User: The target is a DUF4325 domain-containing protein from Alphaproteobacteria.

Target sequence: MTDINLFELTGDGAVRNLTGHERGVEARVRYDLEKLDEVQEPVRVIVPESVYTLTPSFFQGMFAESVRKLGETFLTHYRFDASALIMRQVQRGISSANMQRGSLLQH

Starting nanobody: QLQLVESGGGLVQAGGSLRLSCTASGSVGAMGWFRQGPGKEREFVAVIGSSGRRTYYVDSVKGRFTISRDNAKNTLYLQMNSLKSEDTAVYYCAANGSPGKFDYYWGKGTRVTVSS

Here is the predicted structure of the unmutated complex.
């Protein structure tokens, strides 16, 4: 099982808020989530206790494509190890990504 | 053991262009370019995902540098246009052997010198 530890994005804990769509895109590319979306094994996503916020924009940059590809299996495939607060933010991100999928697919 | 071999470095006048290449000895995931200027720490320049569809650049090179890859050749490219003296550095090719890691294999580097 592959572990993605978001502590690597915090500058040794100096950053408490994961924000910004471009920052999410950077993380997606550097961790190669495009490839991880296609593997059979679950991916553990560790959000360290030092991270207080994972904003919707950051979530969209990093995970929106994964949510749209995987649908209902997103959280089965990407298993978040995070606080209750962060998990609520992840759920909001999933809902927002699904709304964006509808818009992108409109004729 | 995975090997990365860079080429294309050299001396160029400010405003000029260079194209760097890096060939991997085997299959790799995400690939990128980093650079280390005189007396500085190694810094991120650009990264490209395993399929070649997603890219990300440091702000100082956006619009001037283009990262690309040819997966049939296991080769990474960096097209550098409108070069500035502050782009002077040793440029390193980097590659993930394992998706989901910031754990890169590194090349030996290729030197780029931008003269005014």
């Amino acid at each position: 099982m592959t572990d993605i530890n978001l502590f690597e994005l915090t500058g040794d804990g100096a950053v408490r808020n994961l924000t910004g769509h471009e920052r999410g895109v950077e993380a997606r590319v550097r961790y190669d989530l495009e490839k991880l979306d296609e593997v059979q094994e679950p991916v553990r996503v560790i959000v360290p206790e030092s991270v207080y916020t994972l904003t919707p924009s950051f979530f969209q940059g990093m995970f929106a494509e994964s949510v749209r590809k995987l649908g209902e299996t997103f959280l089965t495939h990407y298993r978040f190890d995070a606080s209750a607060l962060i998990m609520r933010q992840v759920q909001r991100g999933i809902s927002s990504a699904n709304m964006q999928r509808g818009s992108l697919l409109q004729h | 053991q995975l090997q990365l071999v860079e080429s294309g470095g050299g001396l160029v006048q400010a405003g000029g262009s260079l194209r760097l290449s890096c060939t991997a000895s085997g299959s790799v995931g995400a690939m990128g370019w980093f650079r280390q200027g005189p007396g500085k720490e190694r810094e991120f320049v650009a990264v490209i995902g395993s399929s070649g569809r997603r890219t990300y650049y440091v702000d100082s090179v956006k619009g001037r540098f283009t990262i690309s890859r040819d997966n049939a050749k296991n080769t990474l490219y960096l097209q550098m246009n409108s070069l500035k003296s502050e782009d002077t550095a040793v440029y390193y090719c980097a590659a993930n052997g394992s998706p989901g890691k910031f754990d890169y294999y590194w090349g030996k580097g290729t030197r780029v010198t931008v003269s005014s």

Reply: All structures and binding outcomes here are computed predictions, not measurements.

User: Numbering each chain sequentially, what does R54S/N96D do to the nanobody?

Reply: The starting design, our first reference, has no reliable pose, so Arg54 and Asn96 have no assignable contacts. Predicted binding is weaker with these replacements. The variant cannot be placed either, leaving the decline unexplained.

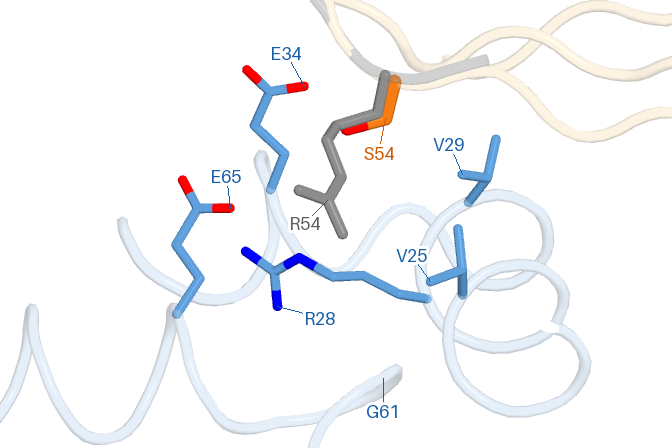
R54S near target Arg28, Val29, Glu34 and Glu65, with the old side chain gray, the new one orange and target residues blue. These views use one predicted model apiece and draw its polar contacts as dashes; the discussion ignores those that don't recur across predictions.

User: What about R53W/F102W?

Reply: Arg53 and Phe102 likewise have no defined partners. This variant is a better predicted binder and becomes the reference. Trp53 rests against target Glu34. Trp102 lies against target Glu8, Leu9, Arg30 and Tyr31, hydrogen bonding to the Glu8 backbone and, through its own backbone, to Arg30. Its larger ring and NH donor plausibly provide an anchor, though either replacement could contribute.

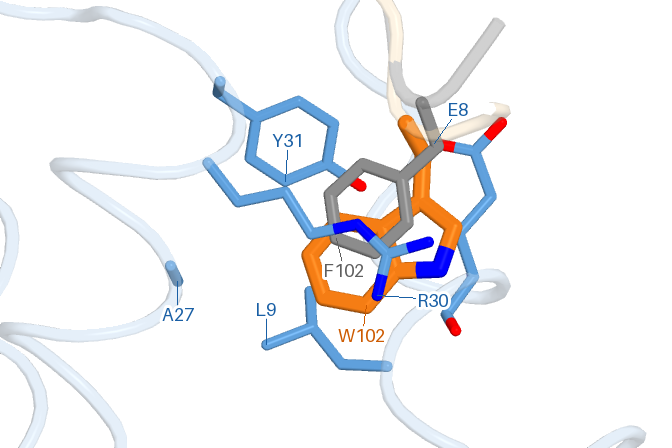
F102W among target Glu8, Leu9, Arg30 and Tyr31.

User: How does I48V/Y104N compare?

Reply: Binder Ile48 grazes target Val29, while Tyr104 leans on target Arg30 and hydrogen bonds to it. Predicted affinity is far lower. No dependable pose remains; asparagine may be too short to replace the ring against arginine, but the two effects are not separated.

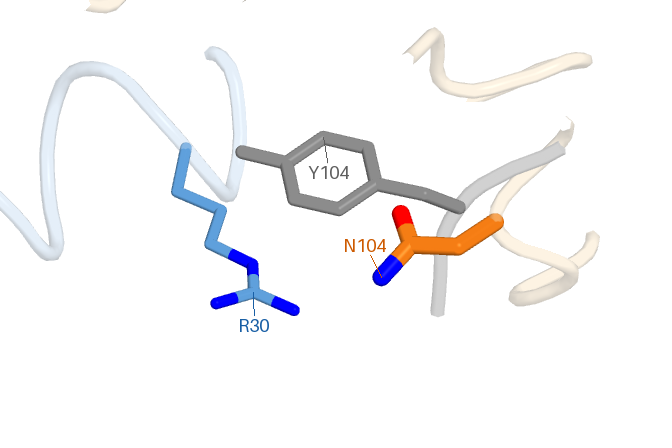
Y104N overlaid on the reference pose beside target Arg30.

User: And W53R/N96T?

Reply: Trp53 contacts target Glu34, and Asn96 hydrogen bonds to the backbone of target Arg30. The predicted effect is strongly negative. The variant has no trustworthy pose, so contacts cannot show which replacement is responsible.

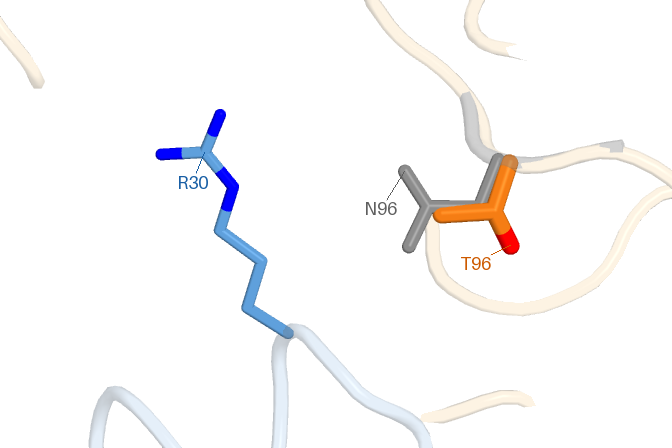
N96T overlaid on the reference pose near target Arg30.

User: What happens with S51N/W53T?

Reply: Both old residues meet target Glu34, Ser51 by a hydrogen bond and Trp53 by packing. Predicted binding is much weaker. The placement becomes uncertain, perhaps because lengthening one side chain and shrinking the other disturbs both contacts with that glutamate.

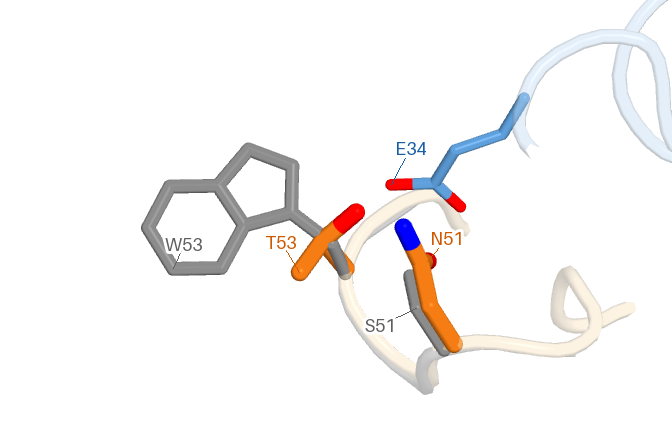
S51N/W53T overlaid on the reference pose at target Glu34.

User: What does R54S/N96T do?

Reply: Binder Arg54 touches target Val29 and forms a salt bridge with Glu65, but sits near the target's positive Arg28. Asn96 bonds to the backbone of target Arg30. Predicted affinity is far higher, and this variant becomes the reference.

Ser54 keeps the Val29 contact and hydrogen bonds to target Glu34 through both side chain and backbone, while Thr96 only brushes Arg30. Elsewhere, binder Pro99 now meets target Asp32, and binder Asp103 approaches the similarly charged target Glu8. Relief of repulsion at position 54, together with the new hydrogen bonds, may outweigh the lost salt bridge, although Thr96 could also contribute.

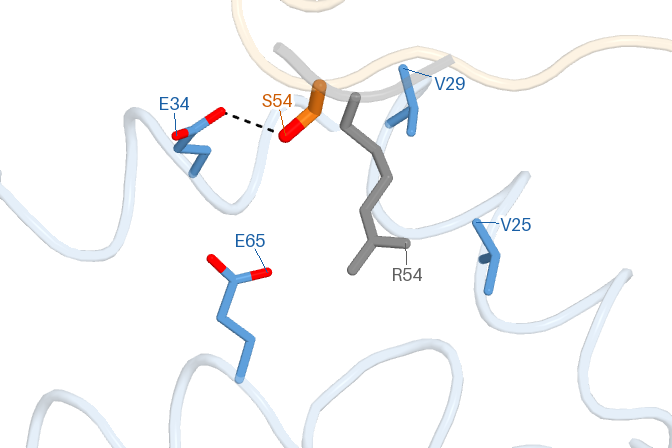
R54S with target Val25, Val29, Glu34 and Glu65.

User: How does G49N fare?

Reply: Gly49 lightly touches target Val29 and Asp32. The variant is a far poorer predicted binder. It has no reliable pose, suggesting that this position lacks room for asparagine or needs glycine's backbone freedom.

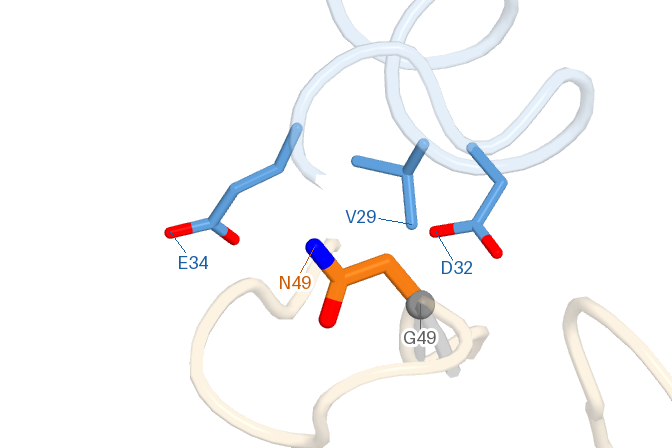
G49N overlaid on the reference pose near target Val29, Asp32 and Glu34.

User: And Y56F/W102Q?

Reply: Tyr56 lies along target helix residues Glu22, Val25 and Glu26. Trp102 retains its hydrogen bonds and contacts target Glu8, Leu9, Ala27, Arg30 and Tyr31. Here predicted binding is much weaker.

Phe56 keeps Glu22 and Glu26 but loses Val25. Gln102 touches only target Asn5 and Tyr31, without the hydrogen bonds, and binder Ala30 loses contact with target Arg30. Removing the broad indole ring is probably the larger cost, though it is not isolated here.

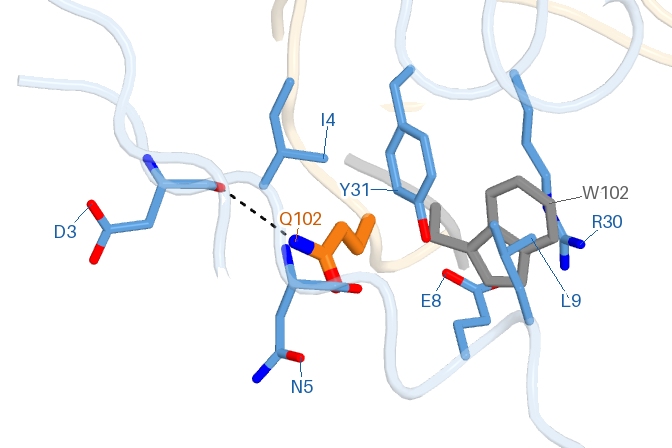
W102Q with target Asn5, Glu8, Leu9, Arg30 and Tyr31.

User: What about G29R/S50Y?

Reply: Binder Gly29 just reaches target Asp32, which Ser50 holds through backbone and side-chain hydrogen bonds. The pair has a large negative predicted effect. No clear pose emerges; bulky side chains may crowd an aspartate that serine can approach closely.

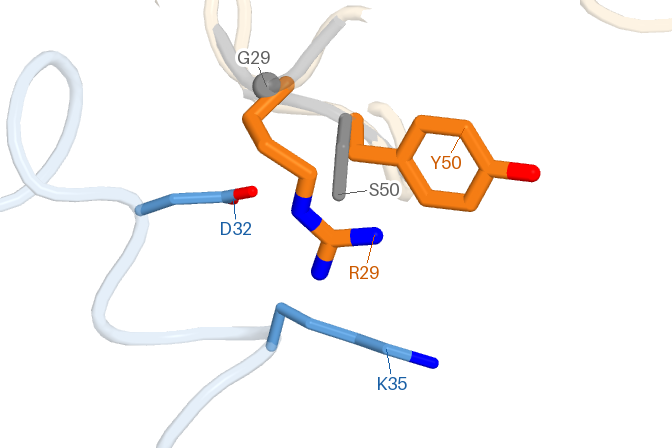
G29R/S50Y overlaid on the reference pose near target Asp32 and Lys35.

User: What does W53R do alone?

Reply: In the current reference, Trp53 makes only marginal contact with target Glu34. Predicted binding is stronger, so this replacement is carried forward. Arg53 lies against Glu34 and forms salt bridges with it and target Glu38, although binder Ser54 loses its contact with target Val29. A positive charge appears to suit this acidic patch.

Context matters, however. This new reference differs from the earlier W53R/N96T variant only in having serine instead of arginine at 54, so Ser54 accounts for the large predicted gap between them.

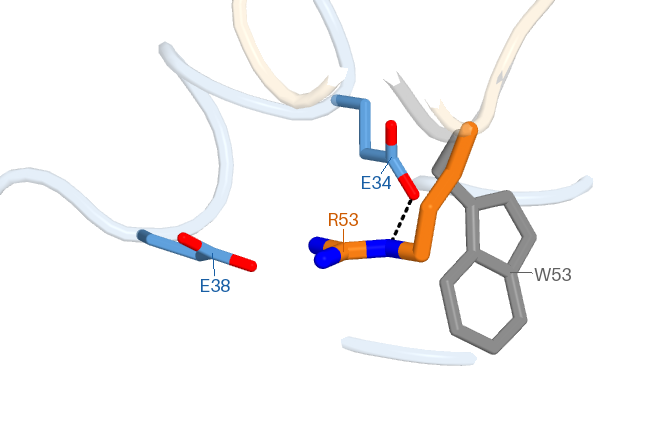
W53R beside target Glu34 and Glu38.

User: How does S50R/G100N compare?

Reply: Ser50 hydrogen bonds to target Asp32, and Gly100 makes a backbone-to-backbone hydrogen bond with target Tyr31. Predicted affinity is much lower. The pose is unresolved, possibly because larger residues obstruct the close approach these bonds require.

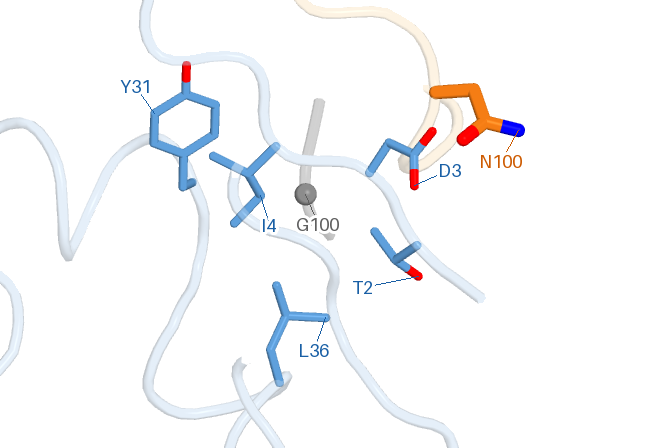
G100N overlaid on the reference pose near target Ile4, Tyr31 and Leu36.

User: And Y56L/P99A?

Reply: Tyr56 covers target Glu22, Val25 and Glu26 and hydrogen bonds to Glu22. Pro99 sits against target Asp32, Lys35 and Leu36. Predicted binding is about the same, and the reference stays. Leu56 and Ala99 keep the same packing partners, suggesting that covering these surfaces matters more than the tyrosine's hydrogen bond or the proline ring.

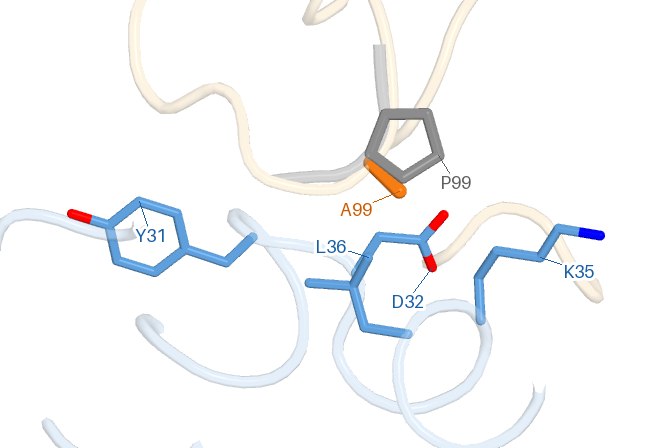
P99A with target Tyr31, Asp32, Lys35 and Leu36.

User: What happens with G100R/Y104R?

Reply: Gly100 bonds to the backbone of target Tyr31, while Tyr104 rests on target Arg30. This is a much poorer predicted binder. With no dependable pose, the reasons are tentative: Arg100 may not fit, and Arg104 would bring positive charge beside the target's arginine.

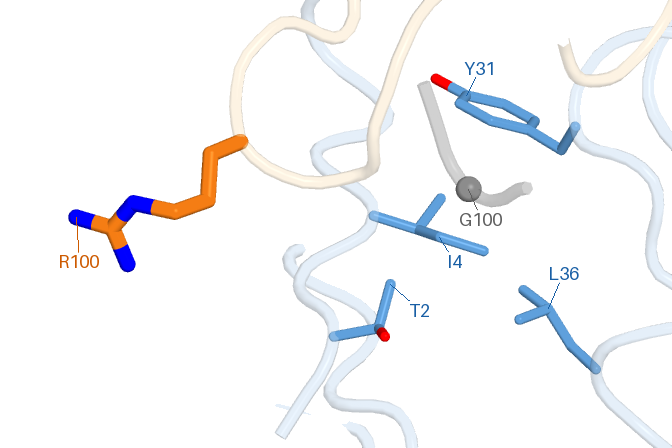
G100R overlaid on the reference pose near target Ile4, Tyr31 and Leu36.

User: What about W102R?

Reply: Trp102 spans target Glu8, Leu9, Ala27, Arg30 and Tyr31, with hydrogen bonds to the Glu8 backbone and Arg30. Predicted binding is far weaker. This replacement alone leaves the nanobody without a reliable placement, supporting an anchoring role for tryptophan. Arginine can donate hydrogen bonds, but it lacks the broad nonpolar face and may repel Arg30.

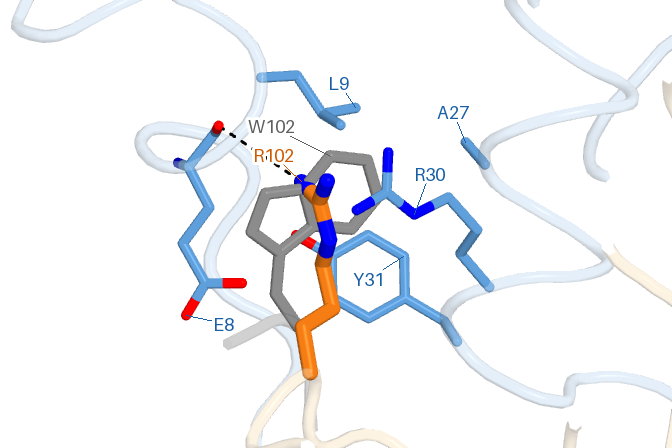
W102R among target Glu8, Leu9, Ala27, Arg30 and Tyr31.

User: How does V47L/T96Y fare?

Reply: Val47 contacts target Val29, and Thr96 skims target Arg30. The predicted effect is strongly negative. Leu47 reaches both Val29 and Arg30, Tyr96 packs against and hydrogen bonds to Arg30, and binder Ser54 gains a backbone hydrogen bond to target Glu34. However, binder Ala30 loses its contact with Arg30, and Tyr56 its hydrogen bond to target Glu22. The added bulk may shift the fit, but the contacts do not clearly explain so large a decline.

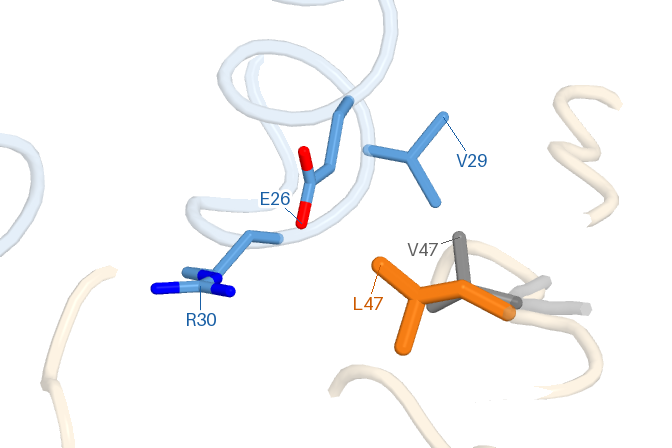
V47L beside target Glu26, Val29 and Arg30.

User: And G49H/W102N?

Reply: Gly49 lies at the edge of target Val29 and Asp32, while Trp102 bridges the target's Glu8 and Arg30 regions. Predicted affinity is far lower. No credible pose remains. Crowding at 49 and loss of the ring at 102 are both plausible causes, consistent with the single replacements at those positions.

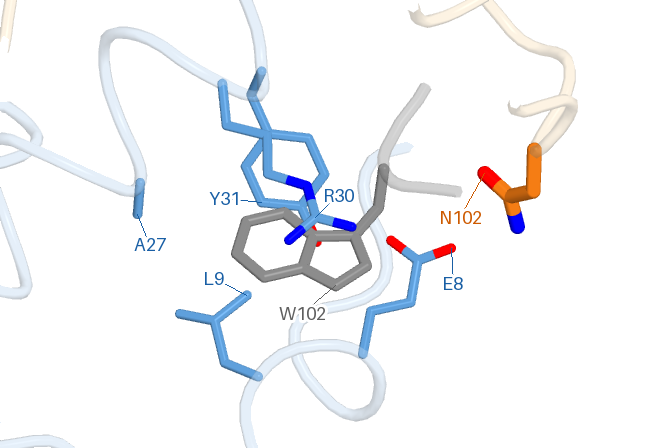
W102N overlaid on the reference pose among target Glu8, Leu9, Arg30 and Tyr31.

User: What does V47G/Y56K do?

Reply: Val47 meets target Val29, and Tyr56 contacts Glu22, Val25 and Glu26 on the same helix. The variant is a far poorer predicted binder. Its pose is uncertain. Although lysine could complement the glutamates, lost nonpolar packing against the target's valines may matter more.

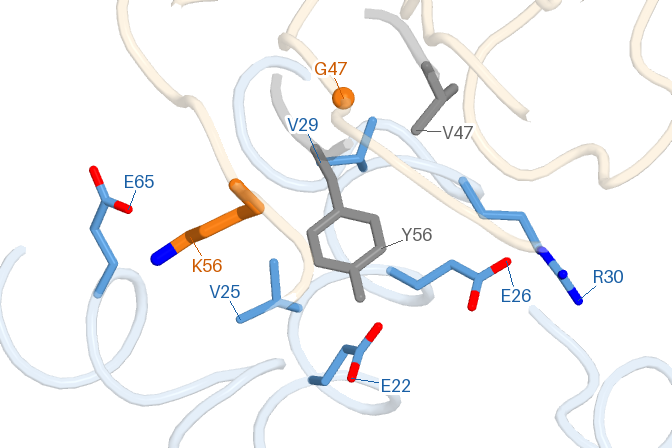
V47G/Y56K with target Glu22, Val25, Glu26 and Val29.

User: What about V47D?

Reply: Val47 makes a nonpolar contact with target Val29. With aspartate, predicted binding is much weaker. The nanobody can no longer be placed reliably, probably because burying a charge against valine, near acidic target Glu26, is costly.

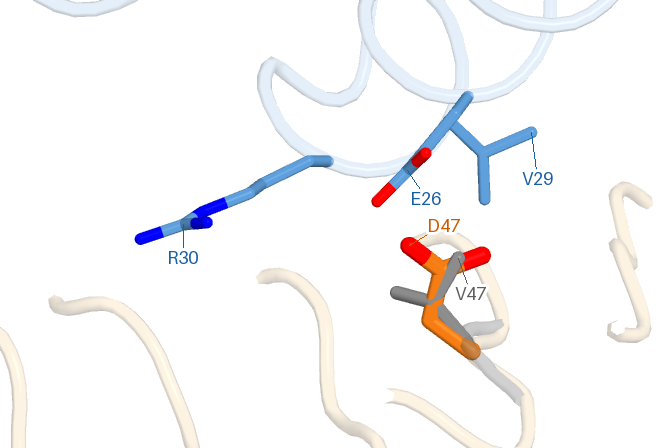
V47D overlaid on the reference pose near target Glu26, Val29 and Arg30.

User: Which design ranks highest, and what does this target want from a binder?

Reply: The best carries R54S/N96T/F102W relative to the start, with position 53 back at arginine. Its predicted binding is far stronger than the starting design's, and its interface is modelled with confidence.

Its sequence: QLQLVESGGGLVQAGGSLRLSCTASGSVGAMGWFRQGPGKEREFVAVIGSSGRSTYYVDSVKGRFTISRDNAKNTLYLQMNSLKSEDTAVYYCAATGSPGKWDYYWGKGTRVTVSS

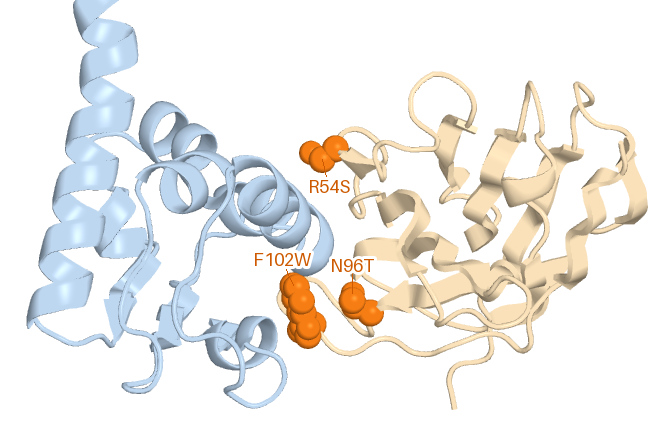
The whole final complex, with the target pale blue, the binder pale orange and the R54S/N96T/F102W side chains as orange spheres.

The predictions favor tryptophan at binder position 102, covering target Leu9, Ala27, Arg30 and Tyr31 while bonding to the Glu8 backbone. Along the acidic stretch, they favor small hydrogen-bonding residues, with Ser50 facing target Asp32 and Ser51 and Ser54 facing target Glu34. Alongside Ser54, Arg53 adds salt bridges to target Glu34 and Glu38.

Against the target helix, they favor compact, nonpolar Val47 on Val29 and a packing residue at 56, where leucine is tolerated together with alanine at 99. Thr96 and Tyr104 are reasonable to keep beside target Arg30, as is Gly100 against target Tyr31, though these positions change only in combination with others.

The predictions argue against replacing Trp102, enlarging Gly49, putting aspartate at 47, or keeping arginine at 54 near target Arg28. Paired replacements also caution against bulk at 50, 96 and 100, even where it adds contacts.